# Nanobody variants against a bacterial InsO-family transposase

The target was a bacterial protein annotated as transposase InsO and inactivated derivatives, and the sequence used may be a single domain. The site was a mostly helical patch with an adjoining loop, combining acidic, basic and hydrophobic side chains.

Target sequence: MNQYGLLAEIRRSKKYKRMGEHLHKYSNLLNRDFHAEAINQKWVTDISYIHTGQGIIYLSIIRDLFDGSIVAHKMSTTQTVNLVLNTIKEAKQKERVTPELQLHSDQGFQYTSTGYFNLTKEYGITPSMSRRGNCYDNAMAENFFGILKAECIHRHRIKTFDEARQIIDEYIYFYNFERIQLKTRLTPYEKRCQPA

Starting nanobody (VHH): QVQLVESGGGLVQAGGSLTLSCVASGRTLLSAVIGWFRQAPGKEREFVAAIYWLGGDTNYADSVKGRFTISRDDAKNTVYLQMNSLKPEETAVYYCAAVFFGPLSSSPEDYDYWGQGTQVTVSS

Computed backbone of the complex, before any changes:
Amino acid sequence: MNQYGLLAEIRRSKKYKRMGEHLHKYSNLLNRDFHAEAINQKWVTDISYIHTGQGIIYLSIIRDLFDGSIVAHKMSTTQTVNLVLNTIKEAKQKERVTPELQLHSDQGFQYTSTGYFNLTKEYGITPSMSRRGNCYDNAMAENFFGILKAECIHRHRIKTFDEARQIIDEYIYFYNFERIQLKTRLTPYEKRCQPA
Amino acid sequence: QVQLVESGGGLVQAGGSLTLSCVASGRTLLSAVIGWFRQAPGKEREFVAAIYWLGGDTNYADSVKGRFTISRDDAKNTVYLQMNSLKPEETAVYYCAAVFFGPLSSSPEDYDYWGQGTQVTVSS
């Protein structure tokens, strides 16, 4: 529904939605089924906040549920819709996208935006969305952020945004191409390259 | 293709000082742990010191605390081991080792890349 939120917008509160703005919501197509049979069938996306000596840098990722790899990532010192859109653009340049590909997110303002709606429609990506307050549906993105924080962020004293950008880029390369996943005993890249 | 090259070994009198260098190439060191290990004849390789490249946190073997200092020079991709008040029992081949995105470990098994070693001889 929209009745209370939309009506409150008429009274002009900075907390309420502006007149004419639309929030795009999507069905939960993932529904705790994190299994994918091949690459580029199910992707999850999310944003993590990373503390540096200069402040917070935001990391947006797209993770493939088949091989666990990070297909695309972008960083920004501001939390904007463009951070997410640029991550999707990078993923599209790297990977084959079909209508069967699901891109799963939470209900963050970036993912309910008109920009996200327009871009996923343009690219033919099928969006999927967690129910409000349900953290289990986005668990695979949170799993990656946990590994990143434990193995990289919390082990180093990151002073600047530039240091953060450099070490996170290097970590994602390490994660994809060098880090053995316990479940598969392969790197994400090795798993990605297996015959279907 | 990570390569580690040690230098600075040699002969020194007991109580003297020596500085070892380890130059790394082939990969940025931002995520690296660089360690020094040593191996005396007939003994197992033992931990001396290690440093996180980013942030500079260090770990030292108890036997060298207060006498040895590990440091780095970002511009030269070089780690140094300053060894003061050297003892004859510290005669060994000293090895530089590295691991990326690993812990600040005293265990040789946690390091993936090794140099060829440099001989340090401490005379009585």

Residues are numbered sequentially along each chain, not by an antibody scheme. All structures and binding outcomes here were predictions, with no experimental measurements behind them.

In the starting model, the binder's CDR1 lay against target Q166, I167, E170 and E178. CDR2 met target R155, H156, R157 and E163, while CDR3 reached target C152, R155, I167, E170, Y171 and F174. Each variant carried one swap and was compared with its parent, the best design up to that point.

## 1. S31Q

The S31Q variant showed much poorer predicted binding. In the parent, S31 in CDR1 hydrogen-bonded to target E170. Glutamine can also form hydrogen bonds, but its extra length may have been hard to fit. The variant could not be placed reliably on the target, and the swap was dropped.

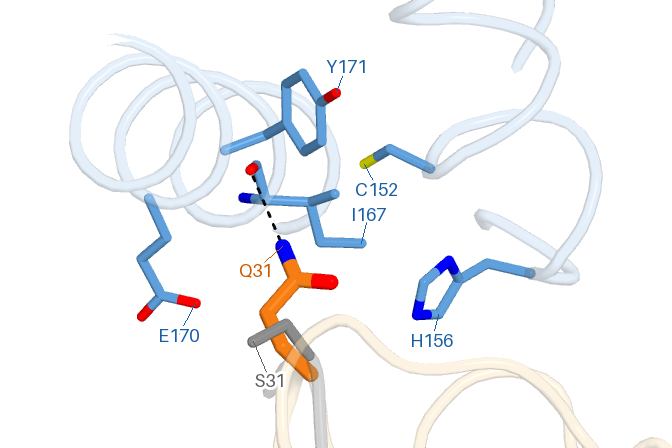
Binder swap S31Q, with the old side chain in gray, the new one in orange, and target residues including H156, I167 and E170 in blue. Throughout, dashed lines are the polar contacts of just the one model drawn; the text counts only contacts that most of the models share.

## 2. F101Y

For the F101Y variant, predicted affinity fell sharply. F101 in CDR3 had nestled against target C152, I167, E170, Y171 and F174, with a backbone hydrogen bond to R155. Tyrosine adds only a hydroxyl, which this largely nonpolar pocket may have lacked the room or the partner for. No convincing complex emerged, and F101 stayed.

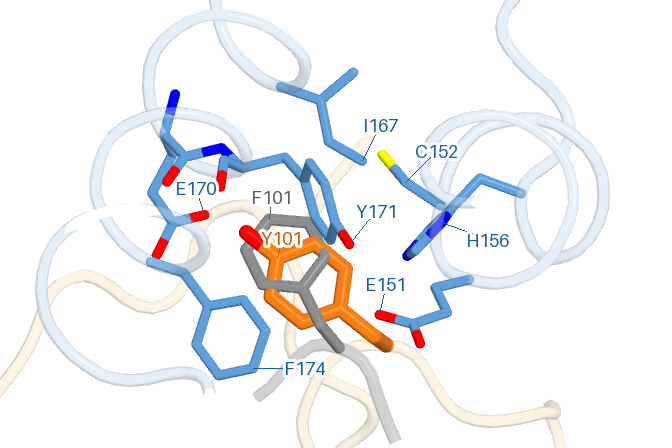
Binder swap F101Y among target C152, I167, Y171 and F174.

## 3. L54Q

The binder with L54Q was expected to bind far less avidly than the parent. L54 in CDR2 had rested against target H156 and E163, whereas the variant's binding mode was uncertain. A polar amide was probably a poor substitute for leucine's nonpolar surface, and the parent was retained.

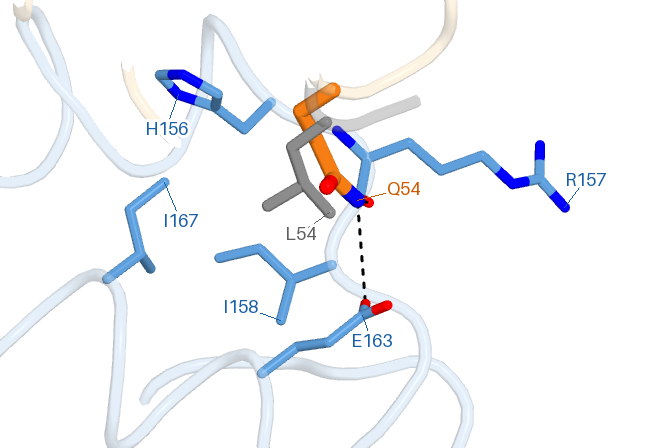
Binder swap L54Q near target H156, E163 and I167.

## 4. S31G

The S31G variant showed better predicted binding. This CDR1 position gave up its hydrogen bond to target E170, and glycine only grazed H156 and I167, but binder T28 gained packing against E170. Removing the side chain may have let the loop settle more comfortably against the helix. This variant became the parent.

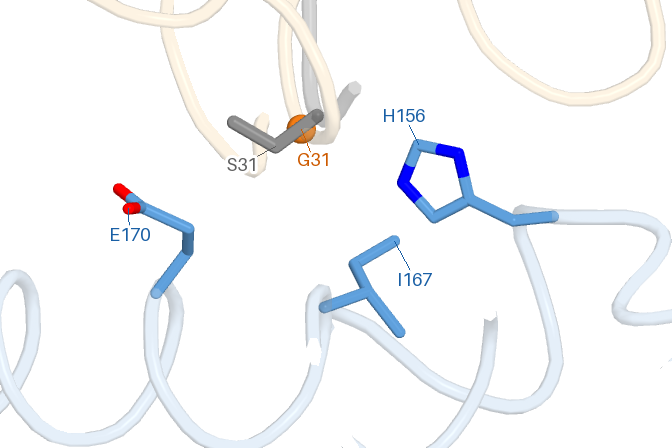
Binder swap S31G beside target H156, I167 and E170.

## 5. G55M

For the G55M variant, computed affinity dropped far below the parent's. G55 in CDR2 had only brushed target R157, while methionine lay against both H156 and R157. Binder R27 gained a salt bridge to target E170 and contact with Y173, and binder T28 traded packing on E170 for a hydrogen bond. However, binder D57 lost its salt bridge to target R157. The added bulk may have shifted the binder at a cost the new contacts could not repay, and the swap was rejected.

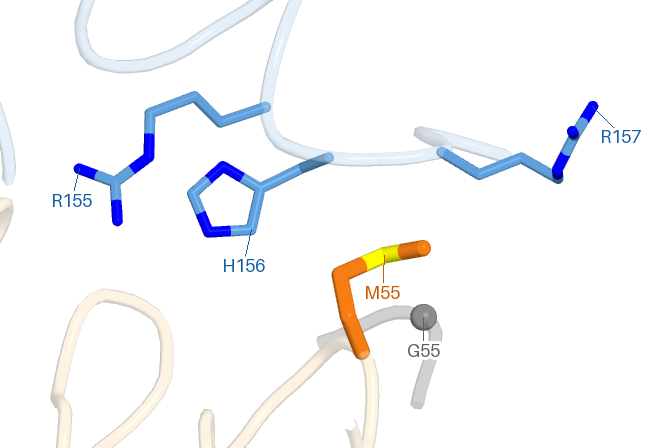
Binder swap G55M beside target R155, H156 and R157.

## 6. D110N

The binder with D110N was expected to bind about as avidly as the parent. Neither residue at this CDR3 position made lasting contact with the target, which probably explains why removing the charge mattered little. A salt bridge appeared between binder R27 and target E170 without evident benefit. The swap was not kept.

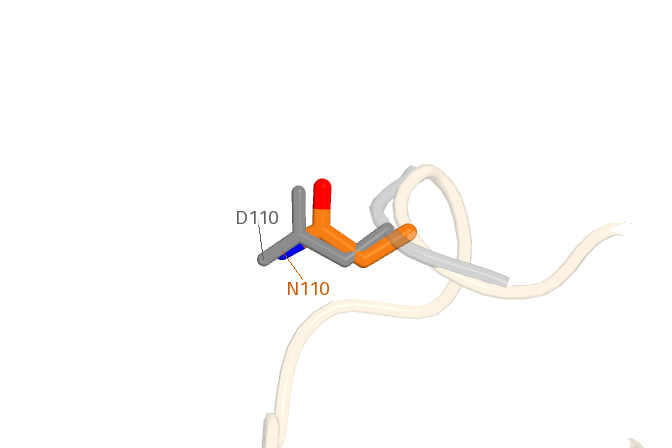
Binder swap D110N, with no target residue near enough to draw.

## 7. F101L

The F101L variant showed much weaker modelled binding. Leucine is hydrophobic too, but it lacks the broad, flat ring that had lain among target C152, I167, Y171 and F174. The variant had no dependable placement, so a poorly filled pocket was only a plausible explanation. F101 was retained.

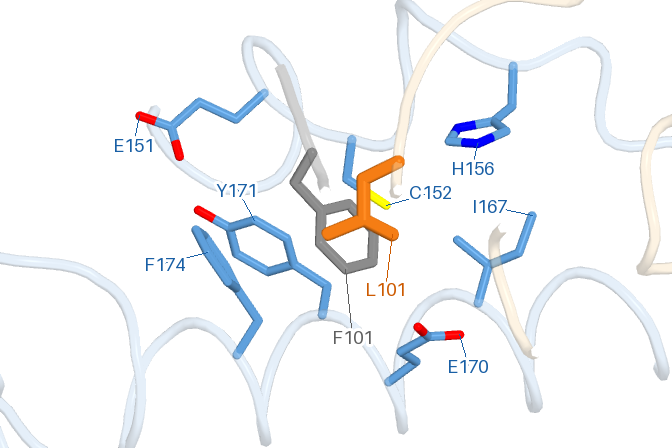
Binder swap F101L among target C152, I167, Y171 and F174.

## 8. F101M

For the F101M variant, predicted affinity fell steeply. Methionine still met target E170, Y171 and F174, but lost the contacts with C152 and I167 and the backbone hydrogen bond to R155. A flexible chain apparently covered only part of the pocket. The parent stood, and the three swaps at this position together suggested a need for phenylalanine's particular shape.

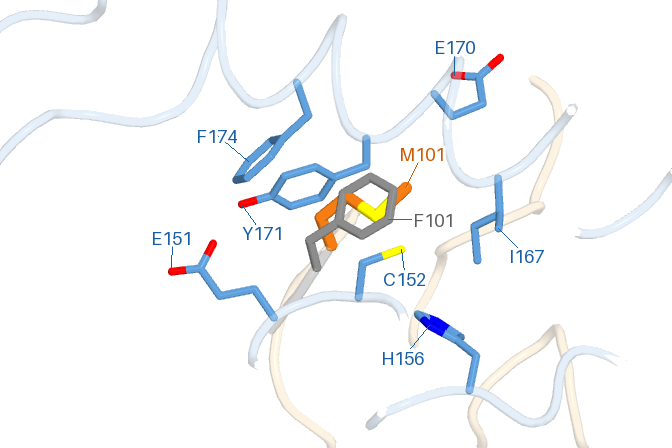
Binder swap F101M with target C152, I167, E170, Y171 and F174.

## 9. G31A

The binder with G31A was expected to bind less avidly than the parent. Alanine pressed against target I167, which glycine had only skimmed. Since glycine had also outperformed serine, and glutamine had fared badly, CDR1 seemed to need either the space or the backbone freedom that glycine offers. G31 stayed.

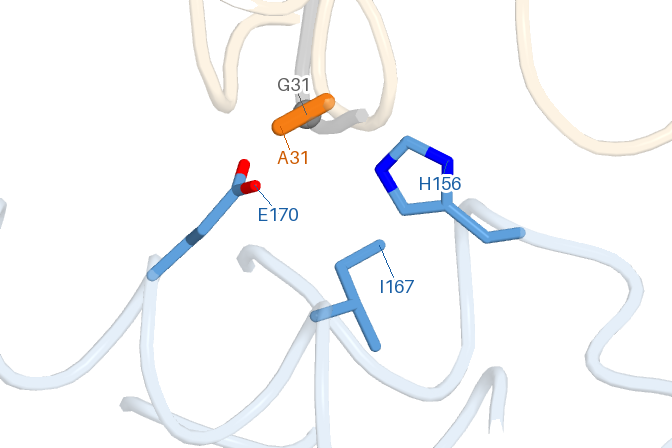
Binder swap G31A near target H156, I167 and E170.

## 10. T28A

The T28A variant showed essentially unchanged predicted binding. T28 in CDR1 had leaned on target E170, which the shorter alanine hardly reached. That packing therefore seemed dispensable, and was unlikely to be the whole reason for the earlier gain from S31G. The parent kept T28.

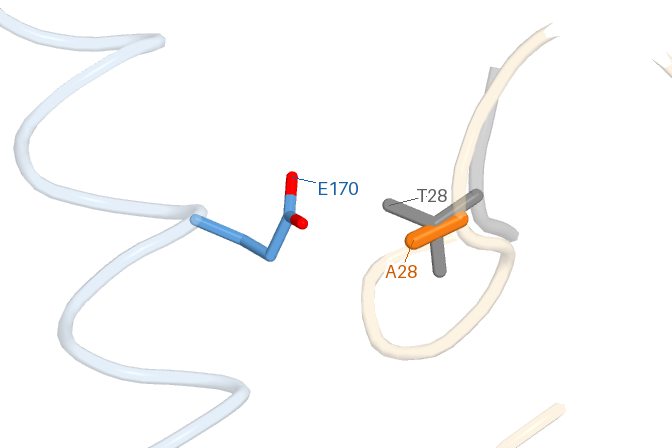
Binder swap T28A beside target E170.

## 11. R27N

For the R27N variant, modelled affinity dropped greatly. R27 in CDR1 had formed a salt bridge with target E178. Asparagine is short and neutral, so it could not supply that ion pair, a likely reason for the drop. No trustworthy bound arrangement was found, and the swap was discarded.

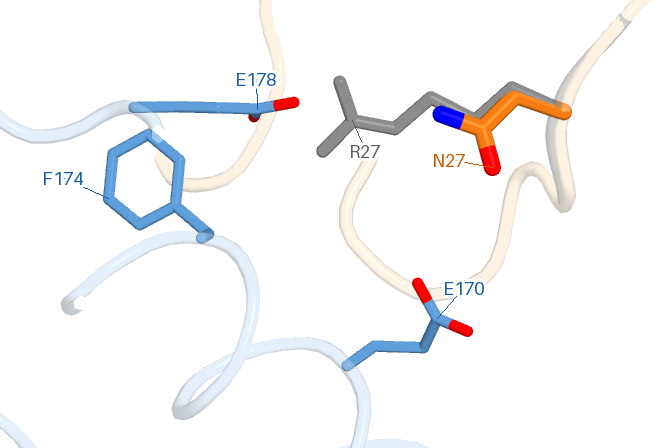
The R27N variant laid onto the parent's pose, with target E170, F174 and E178.

## 12. G102P

The binder with G102P was predicted to bind less avidly than the parent. G102 in CDR3 had made only glancing contact with target R155, and the variant gained a backbone hydrogen bond to it. Proline's rigid ring may nevertheless have strained the loop next to binder F101. Glycine was kept.

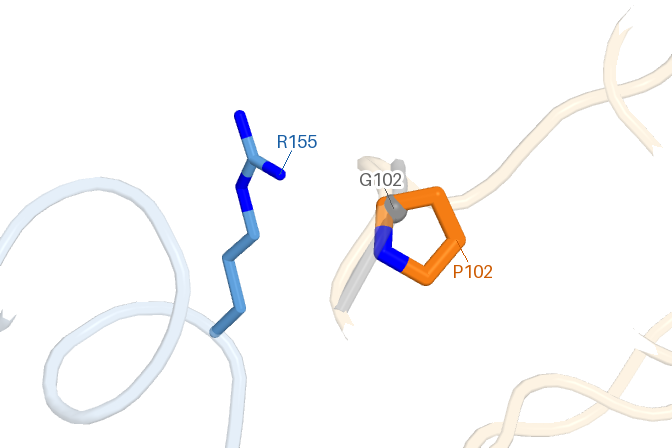
Binder swap G102P beside target R155.

## 13. P103E

The P103E variant showed about the same computed binding as the parent. P103 in CDR3 had sat against target R155, and glutamate formed a salt bridge with it instead. The ion pair may only have offset the lost packing and the cost of stripping water from the charges. The swap was not carried forward.

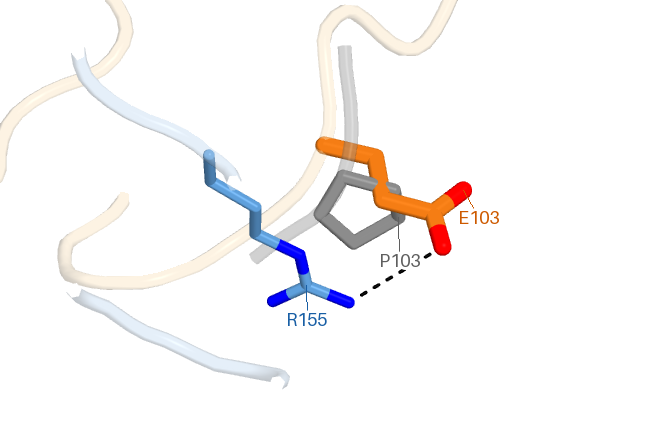
Binder swap P103E beside target R155.

## 14. Y52E

For the Y52E variant, predicted affinity fell far below the parent's. Y52 in CDR2 had covered target R155 and H156. Glutamate touched and hydrogen-bonded to H156 but no longer packed against R155, despite their opposite charges. Binder D57 also lost its salt bridge to target R157.

New contacts from binder R27 to target E170 and Y173, and from the binder's G102 backbone to target R155, did not compensate. Glutamate was perhaps too small to replace the ring's surface, and the parent stood.

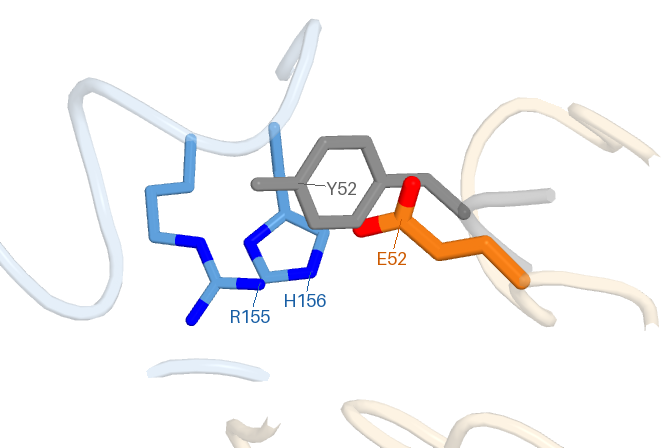
Binder swap Y52E beside target R155 and H156.

## 15. L54K

The binder with L54K was expected to bind far less avidly. In this parent, L54 contacted target H156, E163 and I167. Lysine could in principle have paired with E163, but the modelled complex was too uncertain to read. As with glutamine, a polar tip seemed ill suited to this spot, and leucine stayed.

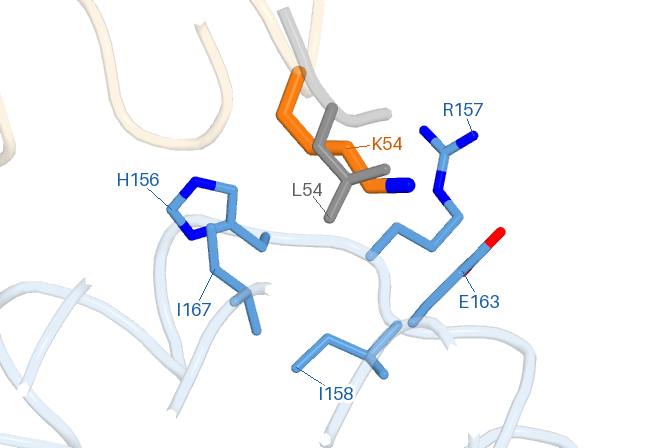
Binder swap L54K near target H156, E163 and I167.

## 16. G102L

The G102L variant showed poorer predicted binding. Like glycine, leucine scarcely reached target R155, so the contacts did not explain the decline. Together with the proline result, it hinted that this CDR3 turn favored glycine's backbone freedom. The swap was dropped.

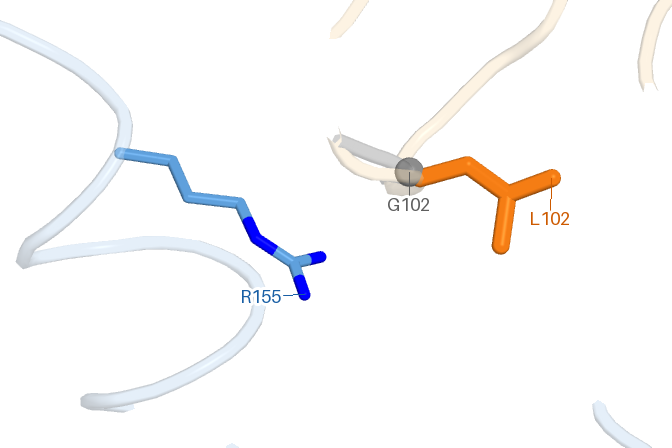
Binder swap G102L beside target R155.

## 17. Y52R

For the Y52R variant, predicted affinity rose relative to the parent. Arginine preserved tyrosine's packing against target R155 and H156 and added a hydrogen bond to the R155 backbone. This brought two positive charges close together, but the new bond apparently outweighed the repulsion. Set beside Y52E, it suggested that reach and packing mattered more here than opposite charge. The swap was kept.

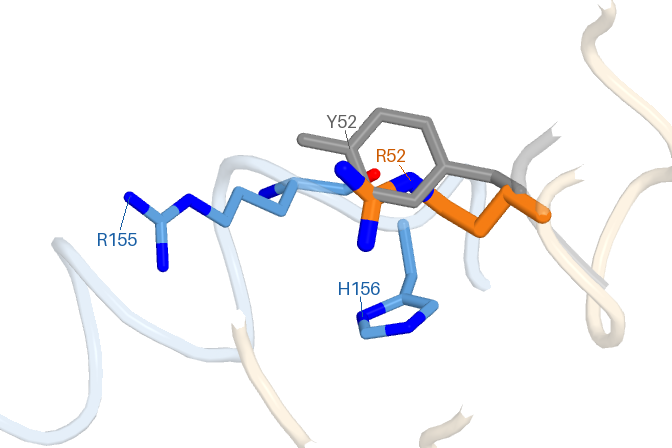
Binder swap Y52R beside target R155 and H156.

## The best design

The best design carried S31G and Y52R. It was predicted to bind far better than the starting nanobody, and its interface was modelled with confidence.

Final sequence: QVQLVESGGGLVQAGGSLTLSCVASGRTLLGAVIGWFRQAPGKEREFVAAIRWLGGDTNYADSVKGRFTISRDDAKNTVYLQMNSLKPEETAVYYCAAVFFGPLSSSPEDYDYWGQGTQVTVSS

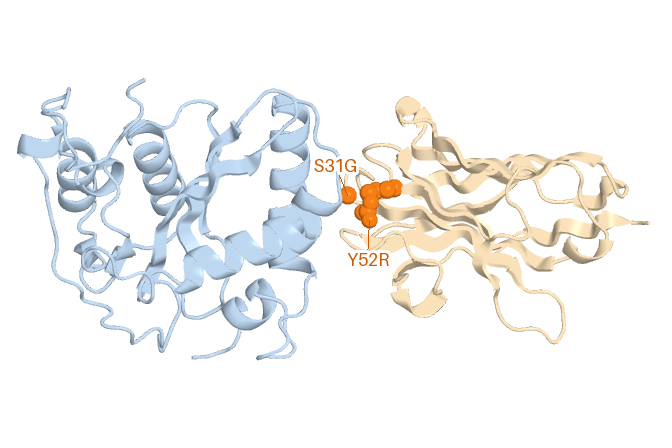
The final complex, with the target in pale blue, the binder in pale orange and the side chains changed from the start as orange spheres.

## What this target wants from a binder

The predictions favored an interface built around binder F101, with its ring among target C152, H156, I167, E170, Y171 and F174 and its backbone bonded to R155. Around it, they favored a nonpolar leucine at binder position 54 against target H156, E163 and I167, and a long, positive arginine at binder position 27 facing target E178. Binder position 52 did best with arginine, which spanned target R155 and H156 and reached the backbone. Binder L30 also packed against the helix but was never varied.

Glycine was preferred over every alternative tried at binder positions 31, 55 and 102, while positions 28, 103 and 110 each tolerated the one swap tested. The predictions argued against replacing F101 even with similar residues, putting polar side chains at 54, using a short neutral residue at 27 or glutamate at 52, and adding bulk at those glycines just to gain contacts.